# Reading a nanobody's interface with a DUF4258 protein

The starting design is a 120-residue nanobody that sets all three binding loops, the CDRs, against a DUF4258 domain-containing protein from Thermodesulfobacteriota.

Target: MSQLEWIKAIEEGAVEWSAHALKTMFERDISREAVTHVIRTGEVIEEYPEDRPFPSTLILGFWQNKPLHAVTAYDTAGGRLYIITAYAPDERHFQPDWKVRRIK

Starting design: QVQLVESGGGLVQPGGSLRLSCAASGFISGYAIWSWVRQAPGEGFEWVSSILGDFGTYDGDSAKGRFTTSRDDAKNTLYLQMSNLQPEDTGVYYCATRQPLPGSGVLESWGQGTQVTVSS

CDR1 lies against target His20, Ile84 and Thr85. CDR2 spans target Glu16 to His20 and a hydrophobic patch formed by Pro53, Phe54, Tyr82 and Ile84. CDR3 reaches target Tyr48, Asp51, Val71, Thr85 and Tyr87.

All structures and binding outcomes here are predictions, not measurements. Numbering is sequential along each chain rather than by an antibody scheme, and residues belong to the binder unless marked as the target's.

## CDR2 and the loops beside it

What does lysine in place of Asp54 do? The aspartate hydrogen-bonds to target Ser18 and the backbone of target Ala19 and His20.

Result: Predicted affinity is far lower, and no reliable pose emerges. Aspartate probably caps the start of a target helix, where exposed backbone NH groups suit a negative charge.

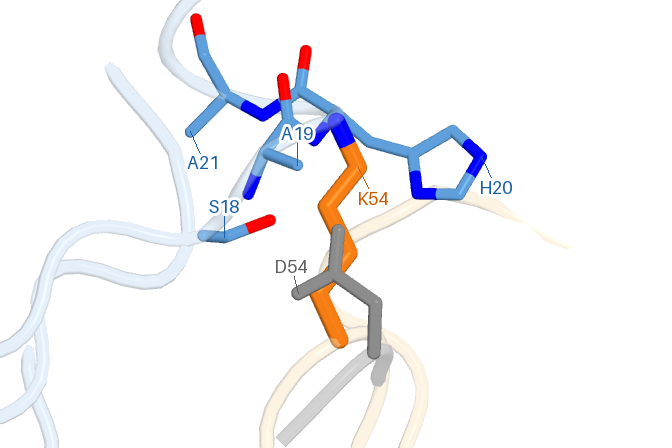
Lysine (orange) in place of Asp54 (gray), overlaid on the earlier pose beside target Ser18 to Ala21 (blue). In every panel, a dashed line is a polar contact in that particular model; some don't hold up in repeat predictions, and the text doesn't count them.

What about glutamate in place of Gly30 and aspartate in place of Phe55? Gly30 grazes target His20, while Phe55 rests on target Glu16, Trp17, Ser18, Tyr82 and Ile84.

Result: The pair is predicted to be highly damaging, and placement is uncertain. Trading a well-packed ring for an acid near target Glu16 is a plausible cause.

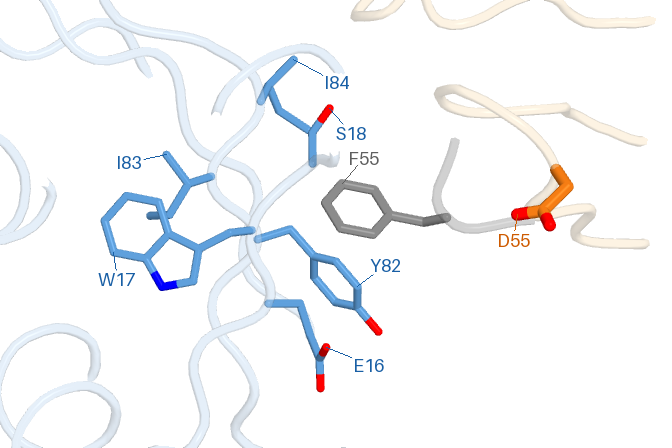
Aspartate in place of Phe55, overlaid on the earlier pose near target Glu16, Trp17 and Tyr82.

How does lysine in place of Asp54 fare alongside isoleucine in place of Val106? The originals meet target Ser18 to His20 and Tyr48, respectively.

Result: This variant is much less likely to bind, by the model. It has no dependable pose, and the lysine alone was enough for that.

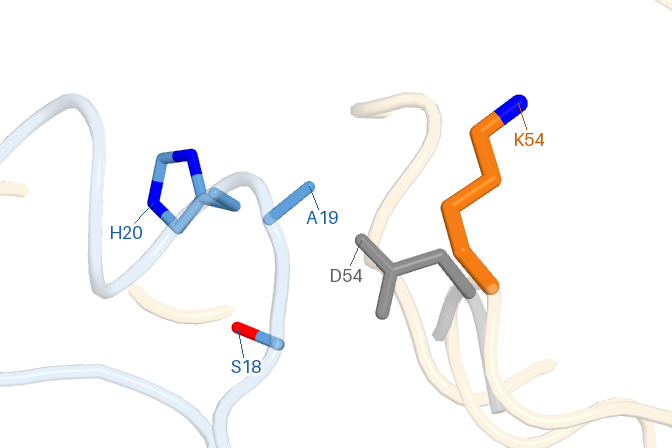
Lysine in place of Asp54, with target Ser18, Ala19 and His20.

## CDR1 and the area around target Asp51

What happens with histidine in place of Tyr31 and tyrosine in place of Leu101? Tyr31 contacts target His20, Ile84 and Thr85; Leu101 skims target Tyr87.

Result: The changes are predicted to be neutral. His31 reaches target Ala21 and Thr24 and hydrogen-bonds to the target's Ile84 backbone, while Pro100 loses target Val71. Gains and losses may cancel.

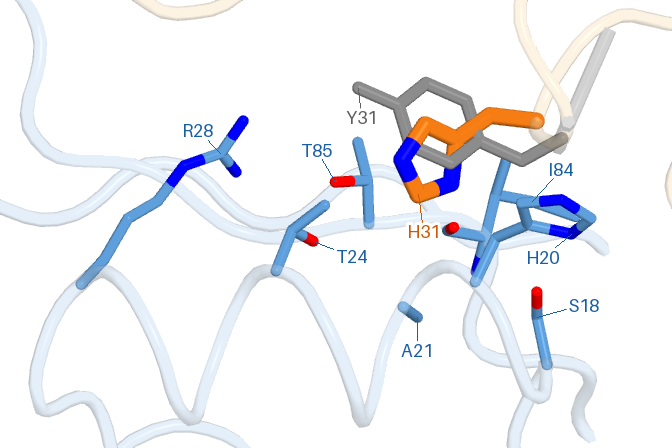
Histidine in place of Tyr31, with target His20, Ala21, Thr24, Ile84 and Thr85.

And proline in place of Ile33, with asparagine in place of Arg98? Ile33 brushes target Asp51 and Arg52. Arg98 lies against target Tyr48 and forms a salt bridge with target Asp51.

Result: Predicted affinity is much lower, with no trustworthy pose. Asparagine cannot keep the salt bridge and proline may distort CDR1, so either could be responsible.

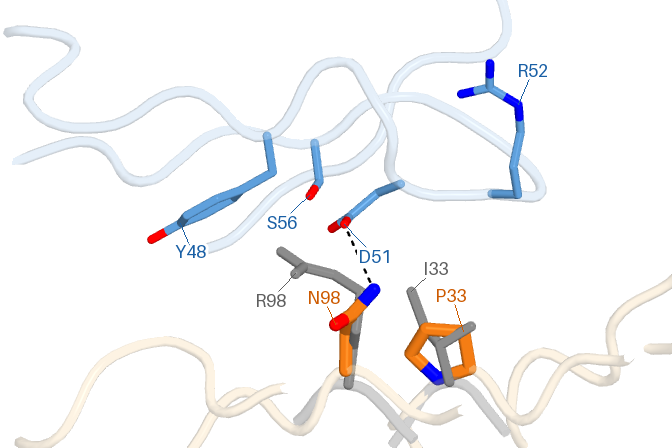
Asparagine in place of Arg98 and proline in place of Ile33, with target Tyr48, Asp51 and Arg52.

What comes of tryptophan in place of Tyr31 and lysine in place of Ile33? Tyr31 sits on target His20, Ile84 and Thr85, with Ile33 at the fringe of target Asp51 and Arg52.

Result: Together they are predicted to weaken binding. Trp31 keeps the same partners, and Lys33 adds a salt bridge to target Asp51 and a hydrogen bond to the target's Arg52 backbone. These contacts don't explain the decline.

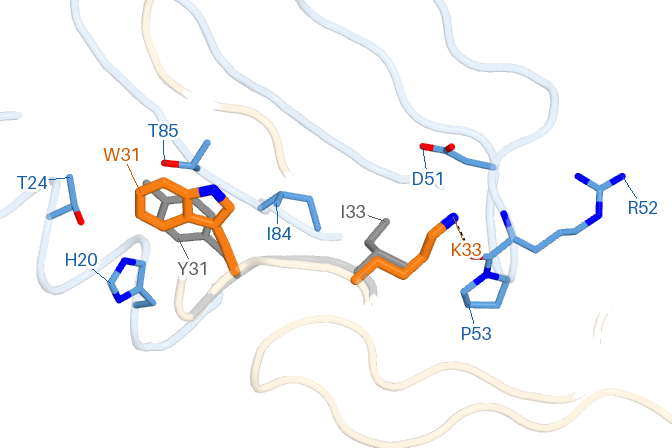
Tryptophan in place of Tyr31 and lysine in place of Ile33, with target His20, Asp51, Arg52 and Ile84.

How about tyrosine in place of Phe55 and aspartate in place of Arg98? Phe55 covers the target strands around Trp17 and Tyr82, and Arg98 pairs with target Asp51.

Result: The combination is predicted to be strongly deleterious, leaving the pose unresolved. Repulsion from target Asp51 probably contributes, and the added hydroxyl may too.

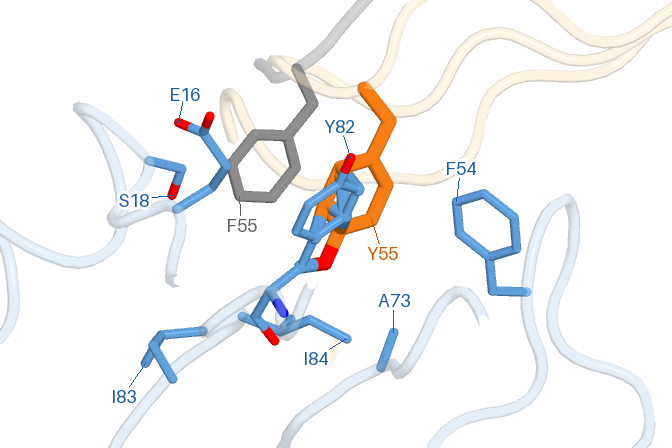
Tyrosine in place of Phe55, with target Glu16, Ser18, Tyr82 and Ile84.

What does lysine in place of Arg98 do alone? The arginine touches target Tyr48 and Asp51.

Result: It is predicted to be tolerated, with about the same affinity. Lys98 loses target Tyr48 but keeps the salt bridge, suggesting that charge matters most here.

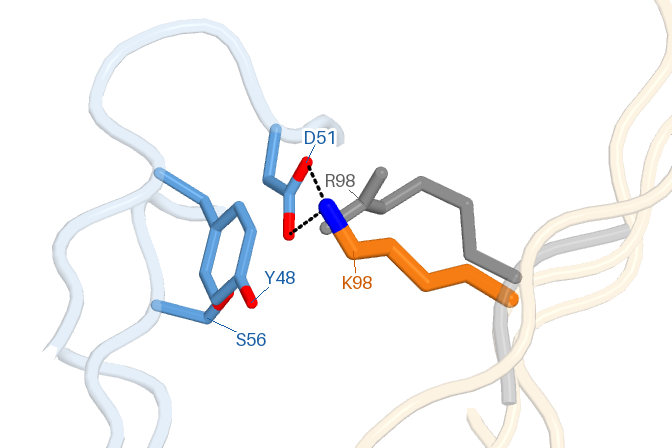
Lysine in place of Arg98, with target Tyr48, Asp51 and Ser56.

## CDR2's rings and the edge of CDR3

What follows from leucine in place of Phe55 and isoleucine in place of Val106? Phe55 spans target Glu16 to Ser18, Tyr82 and Ile84; Val106 meets target Tyr48.

Result: Predicted affinity is lower. Ile106 keeps its partner, but Leu55 loses target Trp17 and Ile84, so reduced packing is the likelier cause.

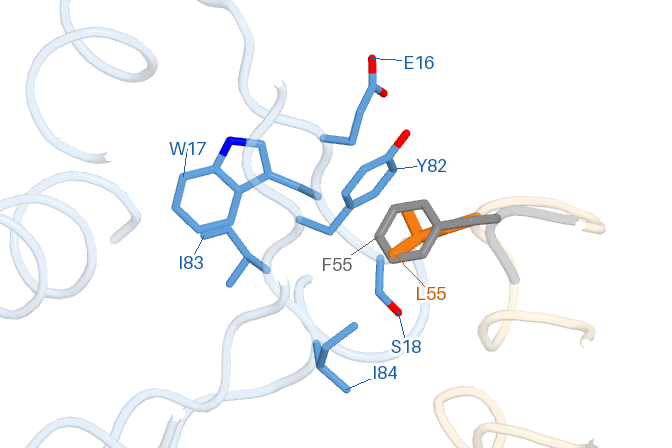
Leucine in place of Phe55, with target Glu16, Trp17, Tyr82 and Ile84.

Does serine in place of Gly105 matter? The glycine only just reaches target Arg101.

Result: Predicted binding is essentially unchanged. Ser105 finds no lasting partner, consistent with a peripheral position.

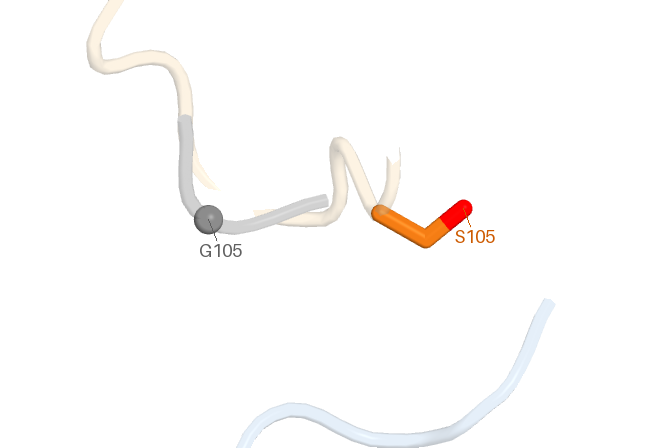
Serine in place of Gly105, with the old binder overlaid on the new pose.

What about arginine in place of Tyr58 and histidine in place of Ser104? Tyr58 leans on target Pro53 and Phe54, while Ser104 grazes target Arg101.

Result: The variant is less likely to bind, by the model. His104 hydrogen-bonds to target His93 and, through its backbone, target Arg101, but Arg58 loses target Phe54. The lost aromatic packing may outweigh those new bonds.

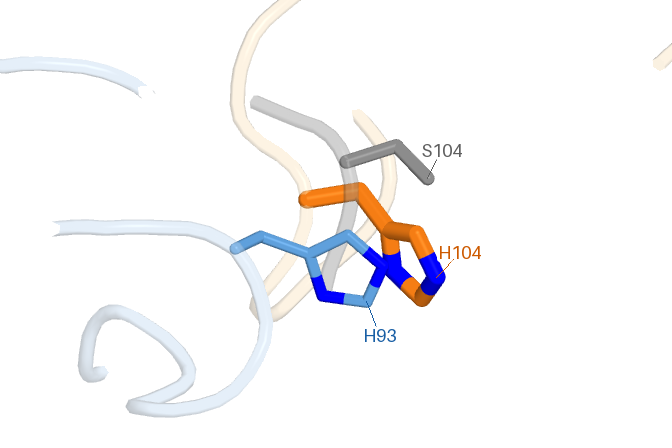
Histidine in place of Ser104 beside target His93, with the old binder overlaid on the new pose.

## Across the target's strands

How do asparagine in place of Tyr31 and phenylalanine in place of Pro100 fare? Tyr31 touches target His20, Ile84 and Thr85, and Pro100 touches target Val71 and Thr85.

Result: Predicted affinity is higher, and this variant replaces the start as the working design. Asn31 retains target His20 and Ile84, while Phe100 lies on target Val71 and Ile84. The ring may cover that hydrophobic surface better, though neither change is tested alone.

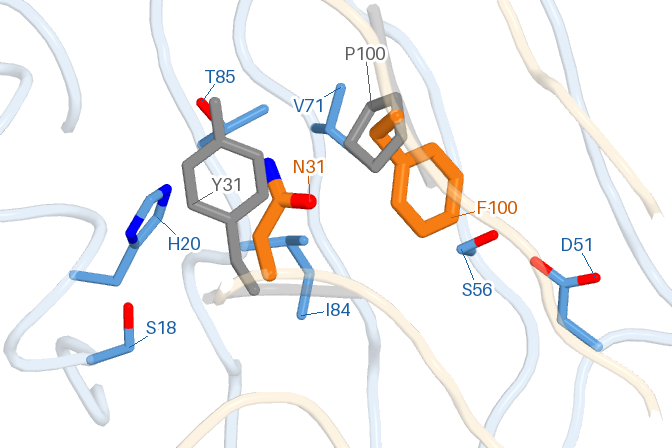
Asparagine in place of Tyr31 and phenylalanine in place of Pro100, with target His20, Val71, Ile84 and Thr85.

What happens with phenylalanine in place of Leu52? The leucine sits among target Pro53, Phe54, Tyr82 and Ile84.

Result: The change is predicted to be beneficial and joins the working design. Phe52 has the same partners, although Phe55 gives up target Ile84. The larger ring probably fills the patch more completely.

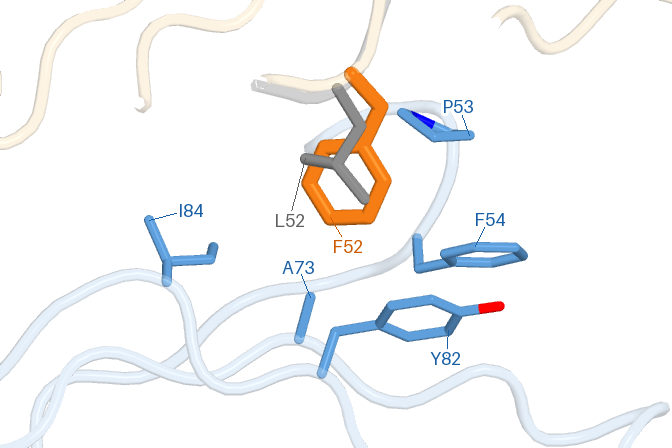
Phenylalanine in place of Leu52, with target Pro53, Phe54, Tyr82 and Ile84.

And aspartate in place of Arg98, with serine in place of Gly105? Arg98 bridges to target Asp51, and Gly105 brushes target Arg101.

Result: This pair is predicted to weaken binding. Asp98 puts a negative charge beside target Asp51, while Ser105 makes no stable contact. Since the serine was neutral earlier, the charge reversal is the likely culprit.

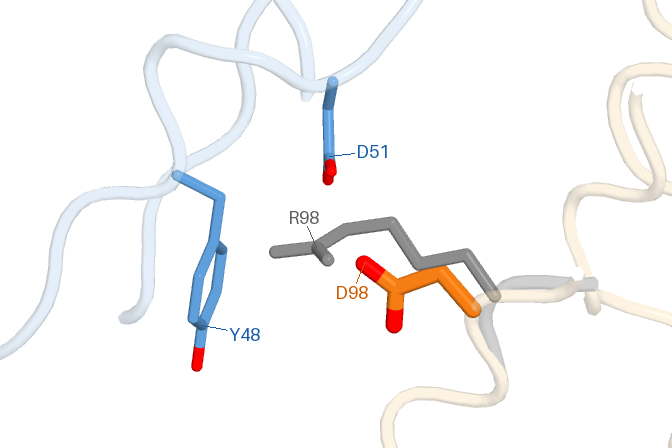
Aspartate in place of Arg98, with target Tyr48 and Asp51.

What does glycine in place of Phe55 do? The ring now covers target Glu16, Trp17, Ser18 and Tyr82.

Result: Predicted affinity falls sharply. Gly55 holds none of these contacts, and both Asn31's packing and Asp54's hydrogen bond to target His20 disappear. The ring seems to steady nearby contacts as well as making its own.

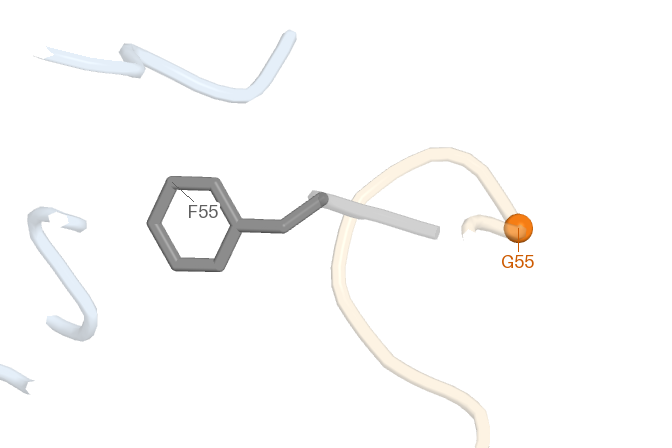
Glycine in place of Phe55, with the old binder overlaid on the new pose.

## From target Tyr48 back to target His20

What comes of threonine in place of Ile33 and serine in place of Val106? Ile33 now skims target Arg52 and Pro53, and Val106 rests on target Tyr48.

Result: The changes are predicted to strengthen binding, and both enter the working design. Thr33 remains peripheral, while Ser106 hydrogen-bonds to target Tyr48. Phe100 trades target Ile84 for Tyr48, and Phe52 gains target Ala73. The new bond may help, but neither change is isolated.

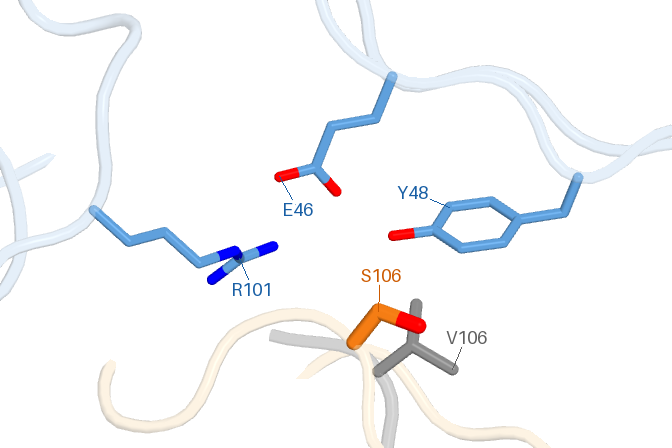
Serine in place of Val106, with target Glu46, Tyr48 and Arg101.

How about phenylalanine in place of Arg98? Here the arginine contacts target Tyr48 and pairs with target Asp51.

Result: Binding is far less likely, by the model. Phe98 hardly reaches target Asp51 and no longer lies against target Tyr48. A nonpolar ring apparently cannot stand in for the salt bridge.

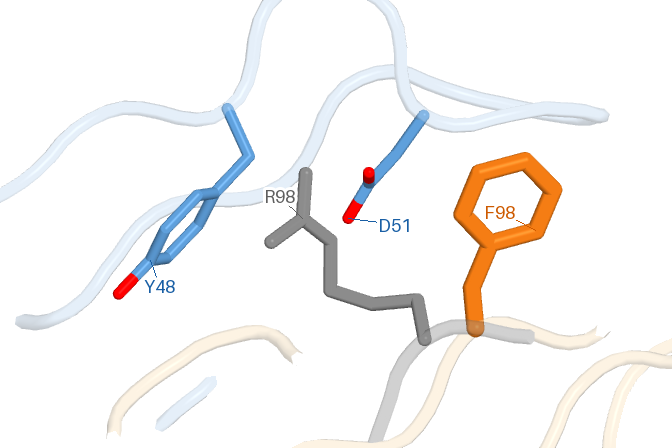
Phenylalanine in place of Arg98, with target Tyr48 and Asp51.

What follows from arginine in place of Ser29 and glycine in place of Thr33? Ser29 lightly touches target His20, as Thr33 does target Arg52 and Pro53.

Result: The pair is predicted to be deleterious. Arg29 stays marginal, Gly33 loses contact, and Phe100 regains target Ile84. The contacts explain little, though glycine might loosen CDR1.

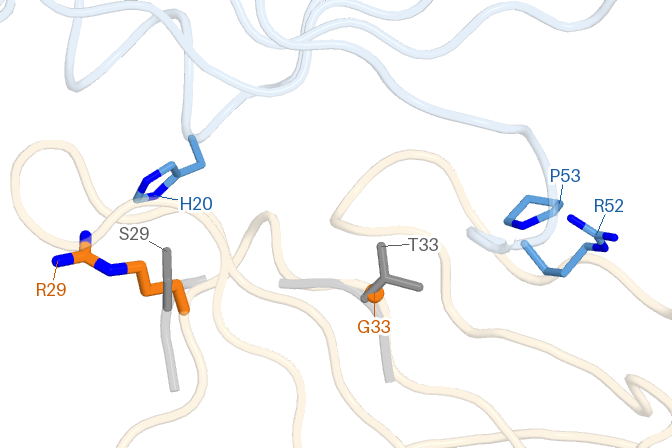
Arginine in place of Ser29 and glycine in place of Thr33, with target His20, Arg52 and Pro53.

What happens with glutamine in place of both Asp54 and Pro102? Asp54 hydrogen-bonds to target Ser18, Ala19 and His20, and Pro102 lies on target Tyr87.

Result: Predicted affinity is lower. Gln54 keeps the bonds to the backbone but loses target Ser18. Gln102 retains target Tyr87 and adds target His93 and Arg101. A poorer helix cap or the loss of proline's rigidity could be the cause.

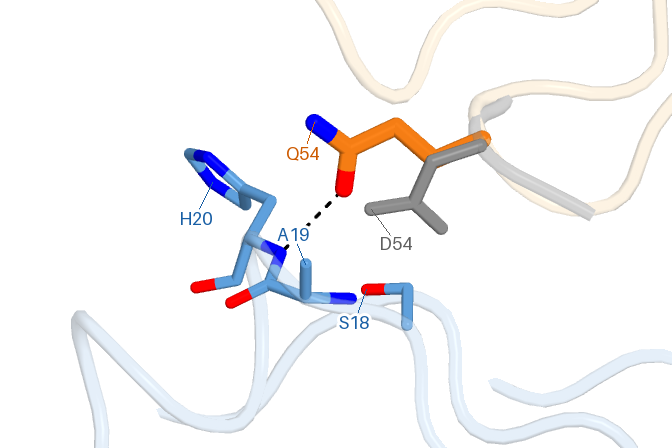
Glutamine in place of Asp54, with target Ser18, Ala19 and His20.

## The whole interface

The best design carries Asn31, Thr33, Phe52, Phe100 and Ser106. Its predicted affinity is far higher than the start's, and its interface is modelled with confidence.

Final design: QVQLVESGGGLVQPGGSLRLSCAASGFISGNATWSWVRQAPGEGFEWVSSIFGDFGTYDGDSAKGRFTTSRDDAKNTLYLQMSNLQPEDTGVYYCATRQFLPGSGSLESWGQGTQVTVSS

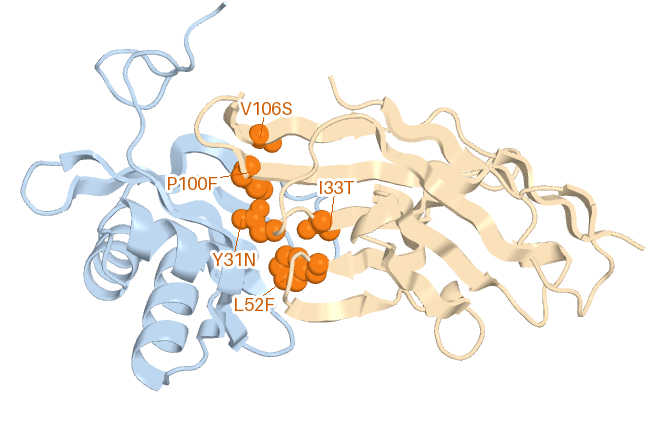
The final complex, with the target pale blue, the binder pale orange and side chains that differ from the start as orange spheres.

The predictions favor aromatic side chains in CDR2: Phe52 on the target's hydrophobic patch, Phe55 over target Trp17 and Tyr82, and Tyr58 on target Pro53 and Phe54. Framework Trp47, never varied, lies against target Arg52 and Pro53.

They also favor two charged anchors: aspartate at binder position 54 for the start of the target helix, and arginine or lysine at binder position 98 for target Asp51. Around target Tyr48, the Phe100 ring and Ser106 hydroxyl look useful, though each arrived with a CDR1 change.

By these predictions, the things to avoid are lysine at binder position 54, a smaller side chain at 55 and loss of the positive charge at 98. Extra polar contacts alone are a poor guide, since several variants gain them while losing predicted affinity.